The target is a DUF6894 domain-containing protein from Methylobacterium: MPRYFFDVMDSTQSVPDEAGLDCRDLGEACRQAHALIAEAMSGPESTRIDWCAWRVEVRDEARGLVFTVPFLPR

The starting binder is a nanobody: EVQLLESGGGLVQPGGSLRLSCAASGRTADINALGWFRQAPGKGREFVATIGKSSGITYYGDSVKGRFTISRDNSKNTAYLQMNSLRAEDTAVYYCAAIDNVLFPIRRSGEEYYWGQGTQVTVSS

The two are predicted to dock like this:
């Protein structure tokens, strides 16, 4: 299975995903990115956070950017 | 209320491995992530690893990257910490926590945590 890495960041800080997750295809990687966003935004303090600049950058094993999911849809 | 029960700690030689378990019970619906923290003698609690409830995506503290693996069995409400290539500096009491945000490494203001009693891991030759 291909492995994808889900780095999370805003304009000033980032949390790299160094372990990655094996996903069958890009569709699964996309679903996992959205699940991560939902979990991050559902906590009790989430309403006090400005998510505007936050995003997940999904990268392949070569660390190349495959796609980006913003926390807030347009 | 949430109750957390850790197991799997012990004495191990450097280079060895241990697997910790954390079983969650009670009102688990509000838990968004499970995590592991540790506290060495004379030090504060250090973040080790976290895993999301739905995503399966994990984040690790810098000192354990590449050696430790967190995993989860949602059908049993249990998180596991596989610790490989253990070193003397990994000696600590390891605590399981139910945390409100999988992004804890960025968001260190975590509040409504539930903690286990801790399990001792000792790495000594």
């Amino acid at each position: 299975m291909p492995r994808y890495f889900f780095d999370v960041m805003d304009s000033t800080q980032s949390v790299p995903d160094e372990a990655g997750l094996d996903c069958r295809d890009l569709g699964e990687a996309c679903r996992q990115a959205h699940a991560l966003i939902a979990e991050a935004m559902s906590g009790p303090e989430s309403t006090r956070i400005d998510w505007c600049a936050w995003r997940v950058e999904v990268r392949d094993e070569a660390r190349g950017l495959v796609f980006t999911v913003p926390f807030l849809p347009r | 209320e949430v109750q957390l029960l850790e197991s799997g700690g012990g004495l191990v030689q450097p280079g060895g491995s241990l697997r910790l378990s954390c079983a969650a019970s009670g009102r688990t619906a509000d838990i968004n992530a499970l995590g592991w923290f540790r506290q060495a003698p004379g030090k504060g609690r250090e973040f080790v690893a976290t895993i999301g409830k739905s995503s399966g995506i994990t984040y690790y503290g810098d000192s354990v990257k590449g050696r430790f693996t967190i995993s989860r069995d949602n059908s049993k409400n249990t998180a596991y910490l596989q610790m490989n290539s253990l070193r003397a500096e990994d000696t600590a009491v390891y605590y399981c926590a139910a945390i409100d945000n999988v992004l804890f490494p960025i968001r260190r203001s975590g509040e409504e945590y539930y903690w286990g009693q801790g399990t001792q891991v000792t790495v000594s030759s």

The site includes a target helix bearing Gln32, Leu36, Glu39 and Ala40, the strand residues Phe6 and Val8, and loops around Val15 and Pro44. The nanobody meets it mainly through its second and third binding loops, CDR2 and CDR3. Numbering is sequential along each chain and follows no antibody scheme.

Each round makes swaps in the running best, initially the starting binder. All structures and binding outcomes here are computed, and none is measured.

## Round 1: position 55

Problem: What happens when CDR2 takes the swap Ser55 to Met?

Solution: The swap is predicted to impair binding and is dropped. Ser55 rests against the target's Ala35 and Leu36 and hydrogen-bonds to Glu39 through both backbone and side chain. Methionine is longer and has no hydroxyl, so it may fit poorly against the helix, though the variant has no reliable pose.

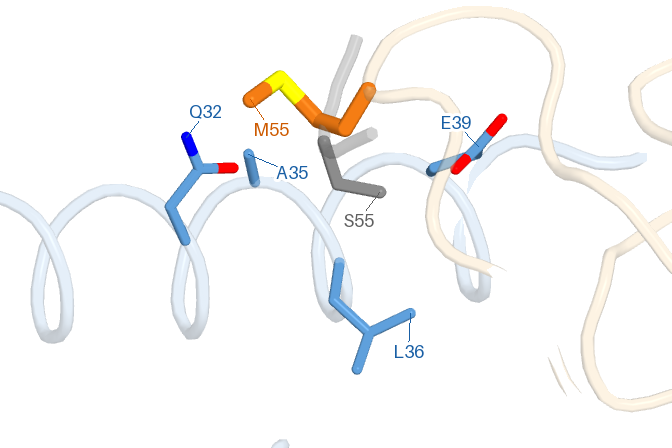
Ser55 to Met, with the old side chain gray, the new one orange, and target Gln32, Ala35, Leu36 and Glu39 blue. Dashes in these pictures mark polar contacts in a single prediction; only those that persist from model to model count as bonds in the text.

## Round 2: positions 55 and 101

Problem: How does the binder fare with Ser55 to Lys in CDR2 and Asn101 to Glu in CDR3?

Solution: Predicted binding is impaired, so neither stays. Lysine removes the hydroxyl that bonds to target Glu39. Asn101 touches target Ala40 and bonds to its backbone carbonyl or amide, and glutamate would bring negative charge to this acidic neighborhood. Either could be responsible, as the new contacts are uncertain.

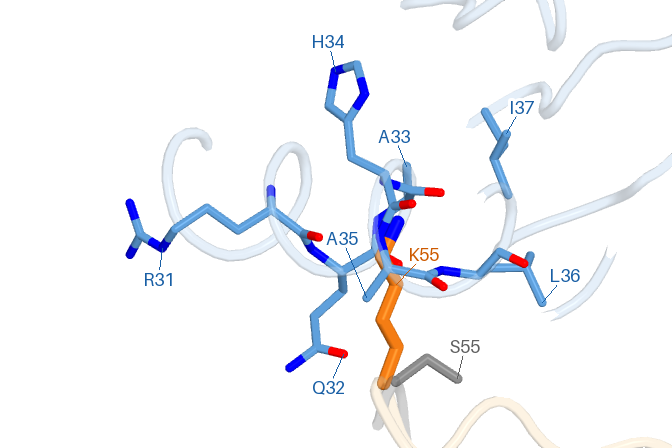
Ser55 to Lys, overlaid on the earlier pose, beside target Gln32, Ala35 and Leu36.

## Round 3: positions 59 and 102

Problem: What follows from Tyr59 to Phe in CDR2 with Val102 to Tyr in CDR3?

Solution: The pair is predicted to leave binding about unchanged and is not kept. Tyr59 hydrogen-bonds to the target's Phe6 backbone and lies against Val15, Pro16 and Asp17, whereas Phe59 keeps only Val15. Tyr102 presses against target Leu36 and Glu39, which valine only grazes. Binder Ser54 also gains a hydrogen bond to Glu39, and Leu103 reaches target Trp51. Gains and losses may cancel.

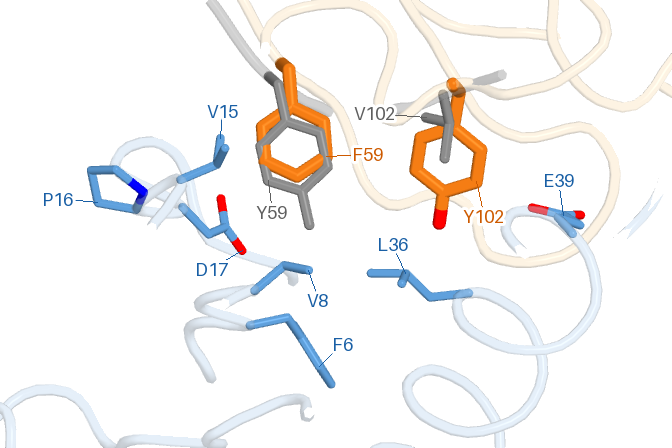
Tyr59 to Phe and Val102 to Tyr, with target Phe6, Val15, Leu36 and Glu39.

## Round 4: position 105

Problem: What does Pro105 to Tyr do in CDR3?

Solution: Binding is predicted to stay much the same, and proline remains. Pro105 touches target Val15, while the tyrosine cannot be placed with confidence. The contacts do not explain why so different a residue is tolerated.

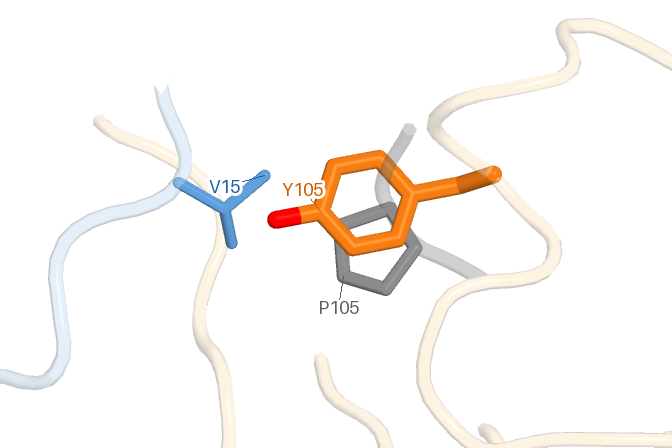
Pro105 to Tyr beside target Val15.

## Round 5: positions 59 and 105

Problem: What if Tyr59 to Ser accompanies Pro105 to Gly?

Solution: Together they are predicted to impair binding and are discarded. Both original residues touch target Val15. Serine is probably too short to cover that loop or reach the target's Phe6 backbone, and glycine may loosen CDR3. No dependable pose distinguishes these explanations.

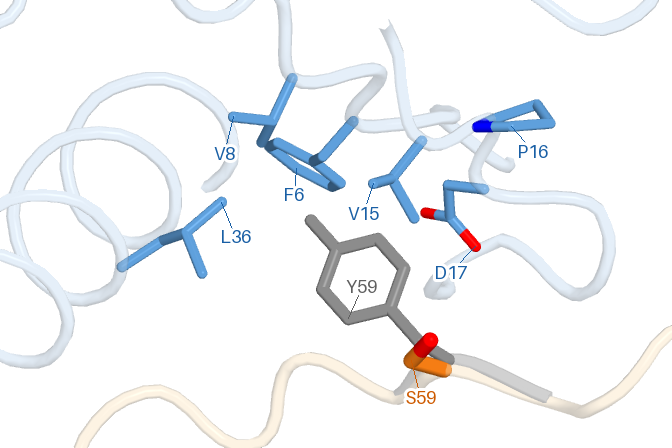
Tyr59 to Ser, overlaid on the earlier pose, with target Phe6, Val15, Pro16 and Asp17.

## Round 6: positions 53 and 54

Problem: How does CDR2 respond to Lys53 to Arg with Ser54 to Phe?

Solution: The prediction is impaired binding, so the running best stands. Both original residues hydrogen-bond to target Glu39 through their backbones. Larger side chains could disturb the loop shape that aims those bonds, although the new arrangement is unresolved.

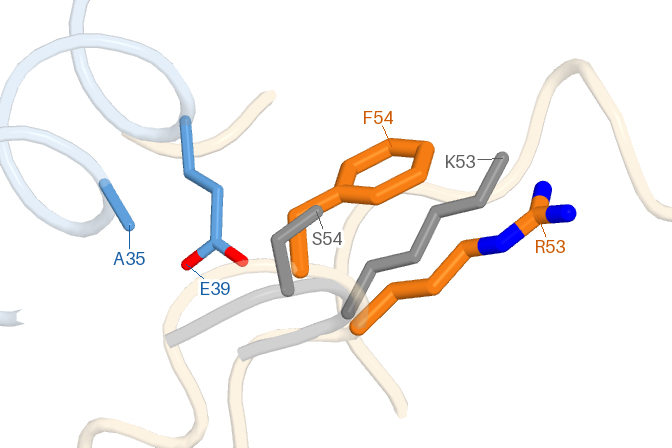
Lys53 to Arg and Ser54 to Phe, overlaid on the earlier pose, near target Ala35 and Glu39.

## Round 7: positions 59 and 106

Problem: What comes of Tyr59 to Ile in CDR2 and Ile106 to Leu in CDR3?

Solution: These swaps are predicted to impair binding and are set aside. Isoleucine lacks Tyr59's ring and the hydroxyl that bonds to target Phe6. Ile106 touches target Gln13, Val15 and Trp54, where leucine's different branching may fit less well. The variant's own contacts are uncertain.

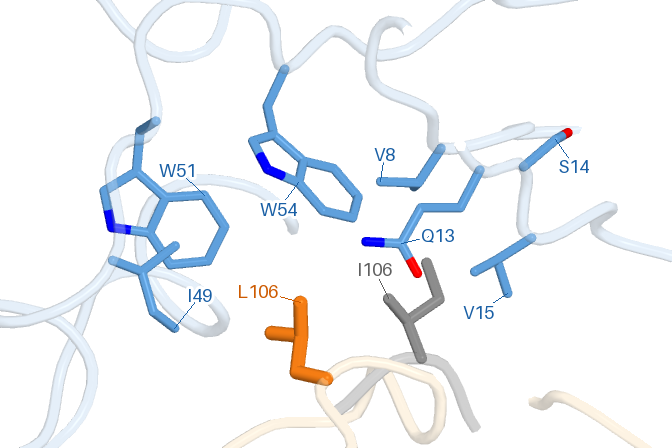
Ile106 to Leu among target Gln13, Val15 and Trp54.

## Round 8: position 53

Problem: What is the effect of Lys53 to Thr alone?

Solution: Threonine is predicted to impair binding, so lysine stays. Lys53 bonds to target Glu39 through its backbone, which threonine could also do in principle. A side chain branched so near the backbone may alter the loop, but there is no trustworthy pose to show it.

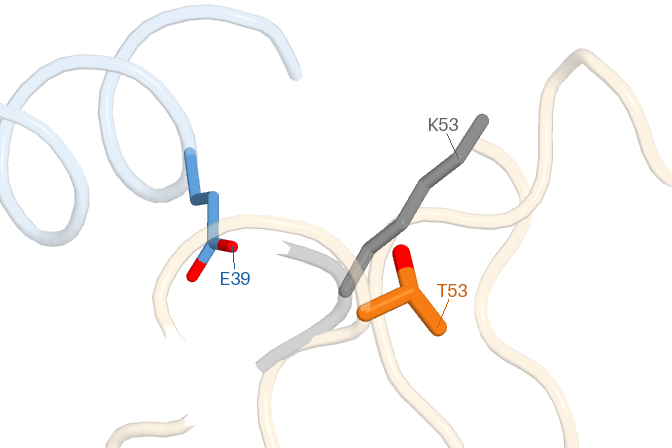
Lys53 to Thr, overlaid on the earlier pose, beside target Glu39.

## Round 9: positions 32 and 106

Problem: How do Asn32 to Ser in CDR1 and Ile106 to Gly in CDR3 fare?

Solution: Modelled binding is impaired, and both are dropped. Binder Asn32 hydrogen-bonds to target Ser42, which a shorter side chain may miss. Glycine removes the side chain lying against target Gln13, Val15 and Trp54. The pose is unclear, and either loss could matter.

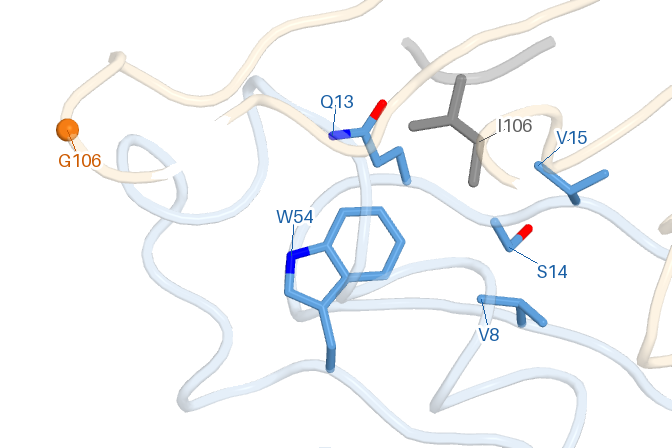
Ile106 to Gly, overlaid on the earlier pose, with target Gln13, Val15 and Trp54.

## Round 10: positions 54 and 59

Problem: What happens with Ser54 to Ala and Tyr59 to Phe, both in CDR2?

Solution: This combination is predicted to impair binding and is not adopted. Alanine could retain Ser54's backbone bond to target Glu39, but phenylalanine cannot make Tyr59's hydroxyl bond to target Phe6. No reliable pose emerges. Since Phe59 also appears in the neutral round 3, either Tyr102 compensates there or Ala54 carries a cost here.

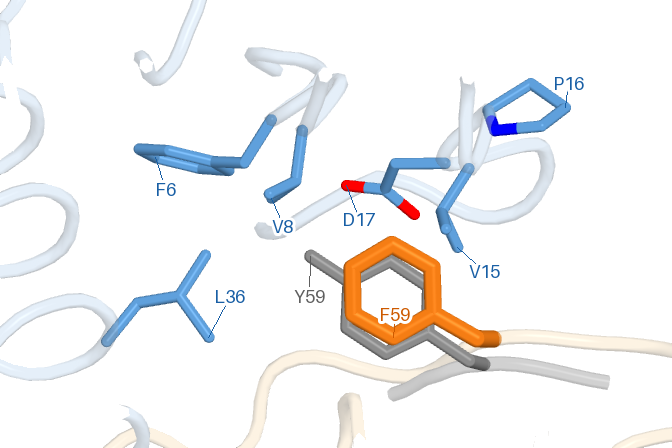
Tyr59 to Phe near target Phe6, Val15, Pro16 and Asp17.

## Round 11: position 56

Problem: What does Gly56 to Phe do in CDR2?

Solution: It is predicted to improve binding, and Phe56 enters the running best. Glycine only brushes target Leu21 and Gln32. Phenylalanine settles against Leu21, and its backbone hydrogen-bonds to Gln32. Covering the hydrophobic leucine and adding that bond plausibly outweigh the loss of binder Ile106's contact with target Trp54.

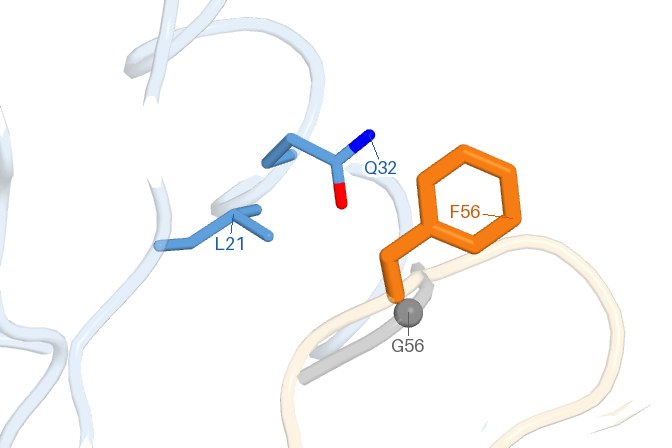
Gly56 to Phe with target Leu21 and Gln32.

## Round 12: positions 52 and 58

Problem: What do Gly52 to Lys and Thr58 to Trp do in the same loop?

Solution: They are predicted to impair binding severely, and neither is kept. Gly52 lightly touches target Glu39, and Thr58 skims target Asp17 and Ala19. Lysine might seem a natural partner for Glu39, but there may be no room for it, or for tryptophan. Without a credible pose, crowding remains an inference.

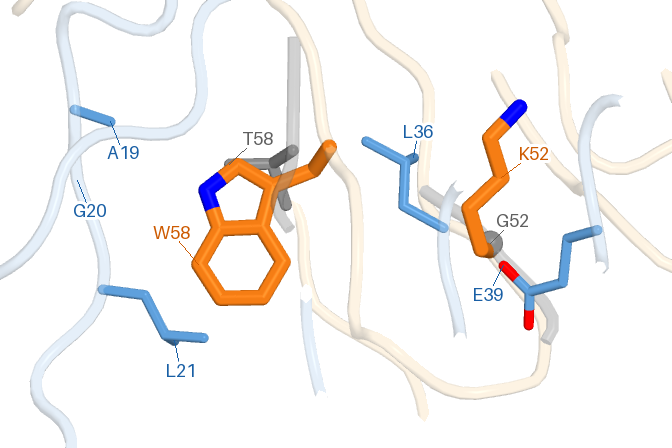
Gly52 to Lys and Thr58 to Trp, overlaid on the earlier pose, with target Ala19, Leu21, Leu36 and Glu39.

## Round 13: positions 31 and 107

Problem: What results from Ile31 to Gly in CDR1 with Arg107 to Asp in CDR3?

Solution: Predicted binding improves, and both swaps carry forward. Position 31 has no stable target contact before or after. Arg107 touches target Trp54 in the running best, whereas Asp107 has no lasting partner. The binder also loses Asn32's bond to target Ser42, Asp100's contact with Pro44 and Asn101's bond to the Ala40 backbone. These contact changes do not explain the gain.

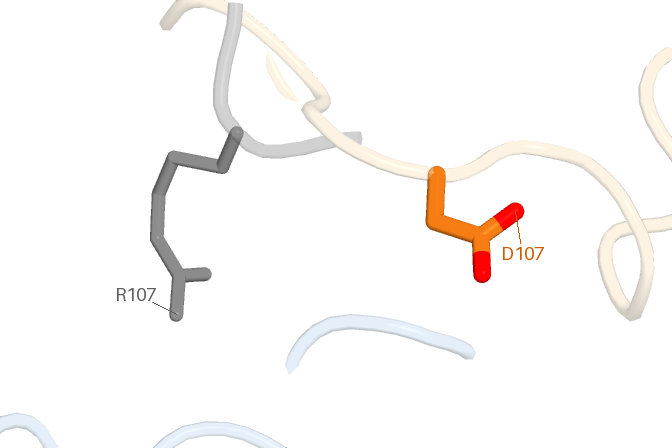
Arg107 to Asp, with the old binder overlaid on the new pose and no target residue near enough to draw.

## Round 14: positions 100 and 102

Problem: How does CDR3 respond to Asp100 to Tyr with Val102 to Pro?

Solution: The pair is predicted to improve binding and joins the running best. Asp100 scarcely reaches target Glu39, Gly43 and Pro44, while Tyr100 lies against the latter two. Pro102 turns valine's glancing contact with Glu39 into packing, and the binder's framework Tyr60 now meets target Ala19. Better loop coverage, less negative charge near Glu39 or a stiffer CDR3 could contribute, but neither swap is tested alone.

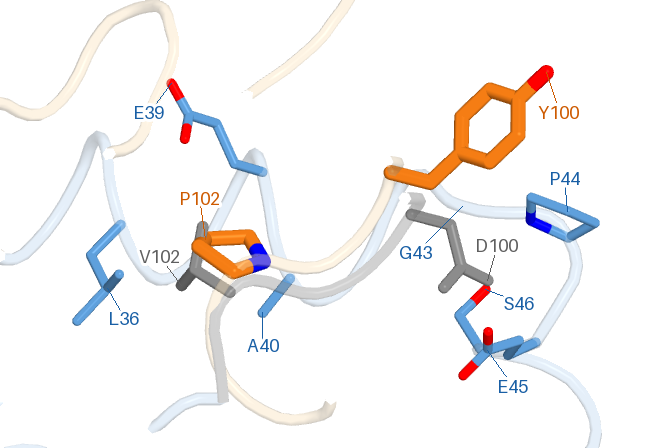
Asp100 to Tyr and Val102 to Pro, with target Leu36, Glu39, Gly43 and Pro44.

## Round 15: positions 55 and 108

Problem: What follows from Ser55 to Thr in CDR2 and Arg108 to Asn in CDR3?

Solution: Little change in binding is predicted, so the running best stands. Threonine keeps serine's current hydrogen bond to target Gln32 and contact with Leu36, but loses Ala35 and the backbone bond to Glu39. Neither residue at 108 steadily engages the target. A new salt bridge between binder Glu112 and target Arg48 may offset the losses.

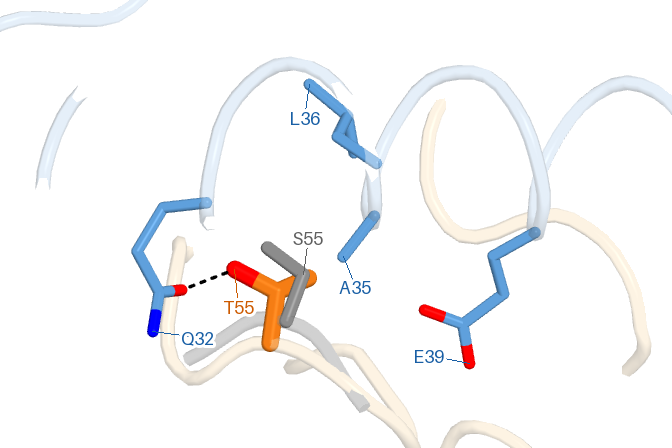
Ser55 to Thr beside target Gln32, Ala35, Leu36 and Glu39.

## Round 16: positions 53 and 108

Problem: What happens with Lys53 to Arg in CDR2 and Arg108 to Lys in CDR3?

Solution: Although both preserve charge, they are predicted to impair binding greatly and are rejected. Lys53's backbone bonds to target Glu39, Arg108 has no regular target partner, and the variant cannot be reliably placed. Rounds 6 and 8 cast suspicion on position 53, but the contacts do not explain so large an effect.

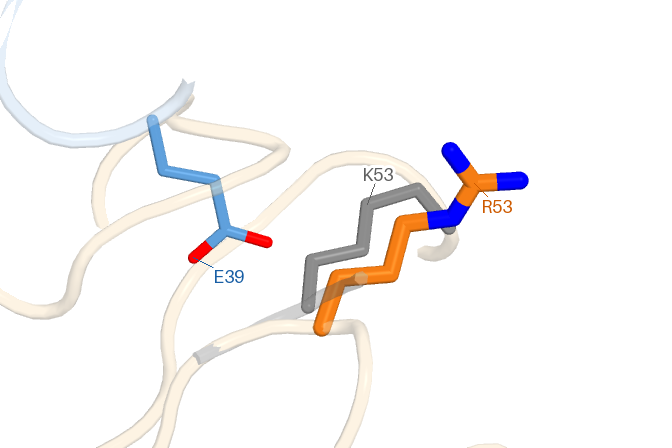
Lys53 to Arg, overlaid on the earlier pose, beside target Glu39.

## What the target wants

The overall best design carries Gly56 to Phe, Ile31 to Gly, Arg107 to Asp, Asp100 to Tyr and Val102 to Pro: EVQLLESGGGLVQPGGSLRLSCAASGRTADGNALGWFRQAPGKGREFVATIGKSSFITYYGDSVKGRFTISRDNSKNTAYLQMNSLRAEDTAVYYCAAIYNPLFPIDRSGEEYYWGQGTQVTVSS

It is predicted to bind far better than the starting binder, and its interface is modelled with moderate confidence.

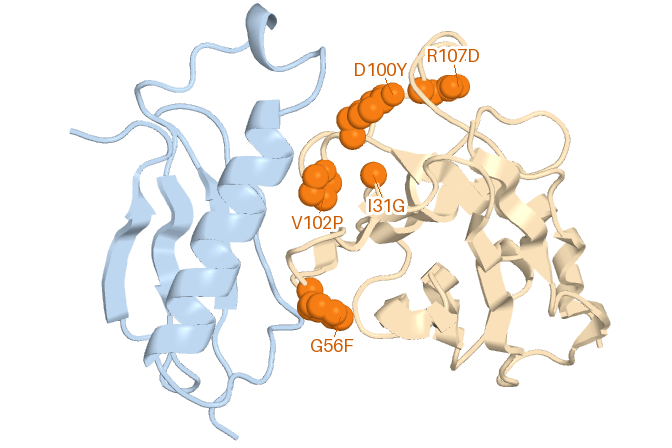
The final complex, with the target pale blue, the binder pale orange and side chains that differ from the start as orange spheres.

The predictions favor a CDR2 whose backbone at Lys53, Ser54 and Ser55 hydrogen-bonds to target Glu39, with lysine retained at 53 and a small hydroxyl side chain at 55. Beside these, they favor large, mostly hydrophobic residues: Phe56 against target Leu21, Ile57 against target Phe6 and Leu36, and Tyr59 along the target's Val15 loop, bonding to the Phe6 backbone.

In CDR3, the favored design sets hydrophobic Leu103 against target Val8, Leu36, Ala40 and Phe71, with Asn101 also touching Ala40. The rings of Tyr100 and Pro102, supported only as a pair, cover target Gly43, Pro44 and Glu39. Binder Gly31 and Asp107 are likewise favored together, for reasons the contacts leave open.

The predictions argue against replacing Lys53 or putting a long side chain at 55. On the evidence of paired swaps, they also discourage added bulk at 52 and 58, losing the aromatic ring at 59, and replacing Ser54 or Ile106.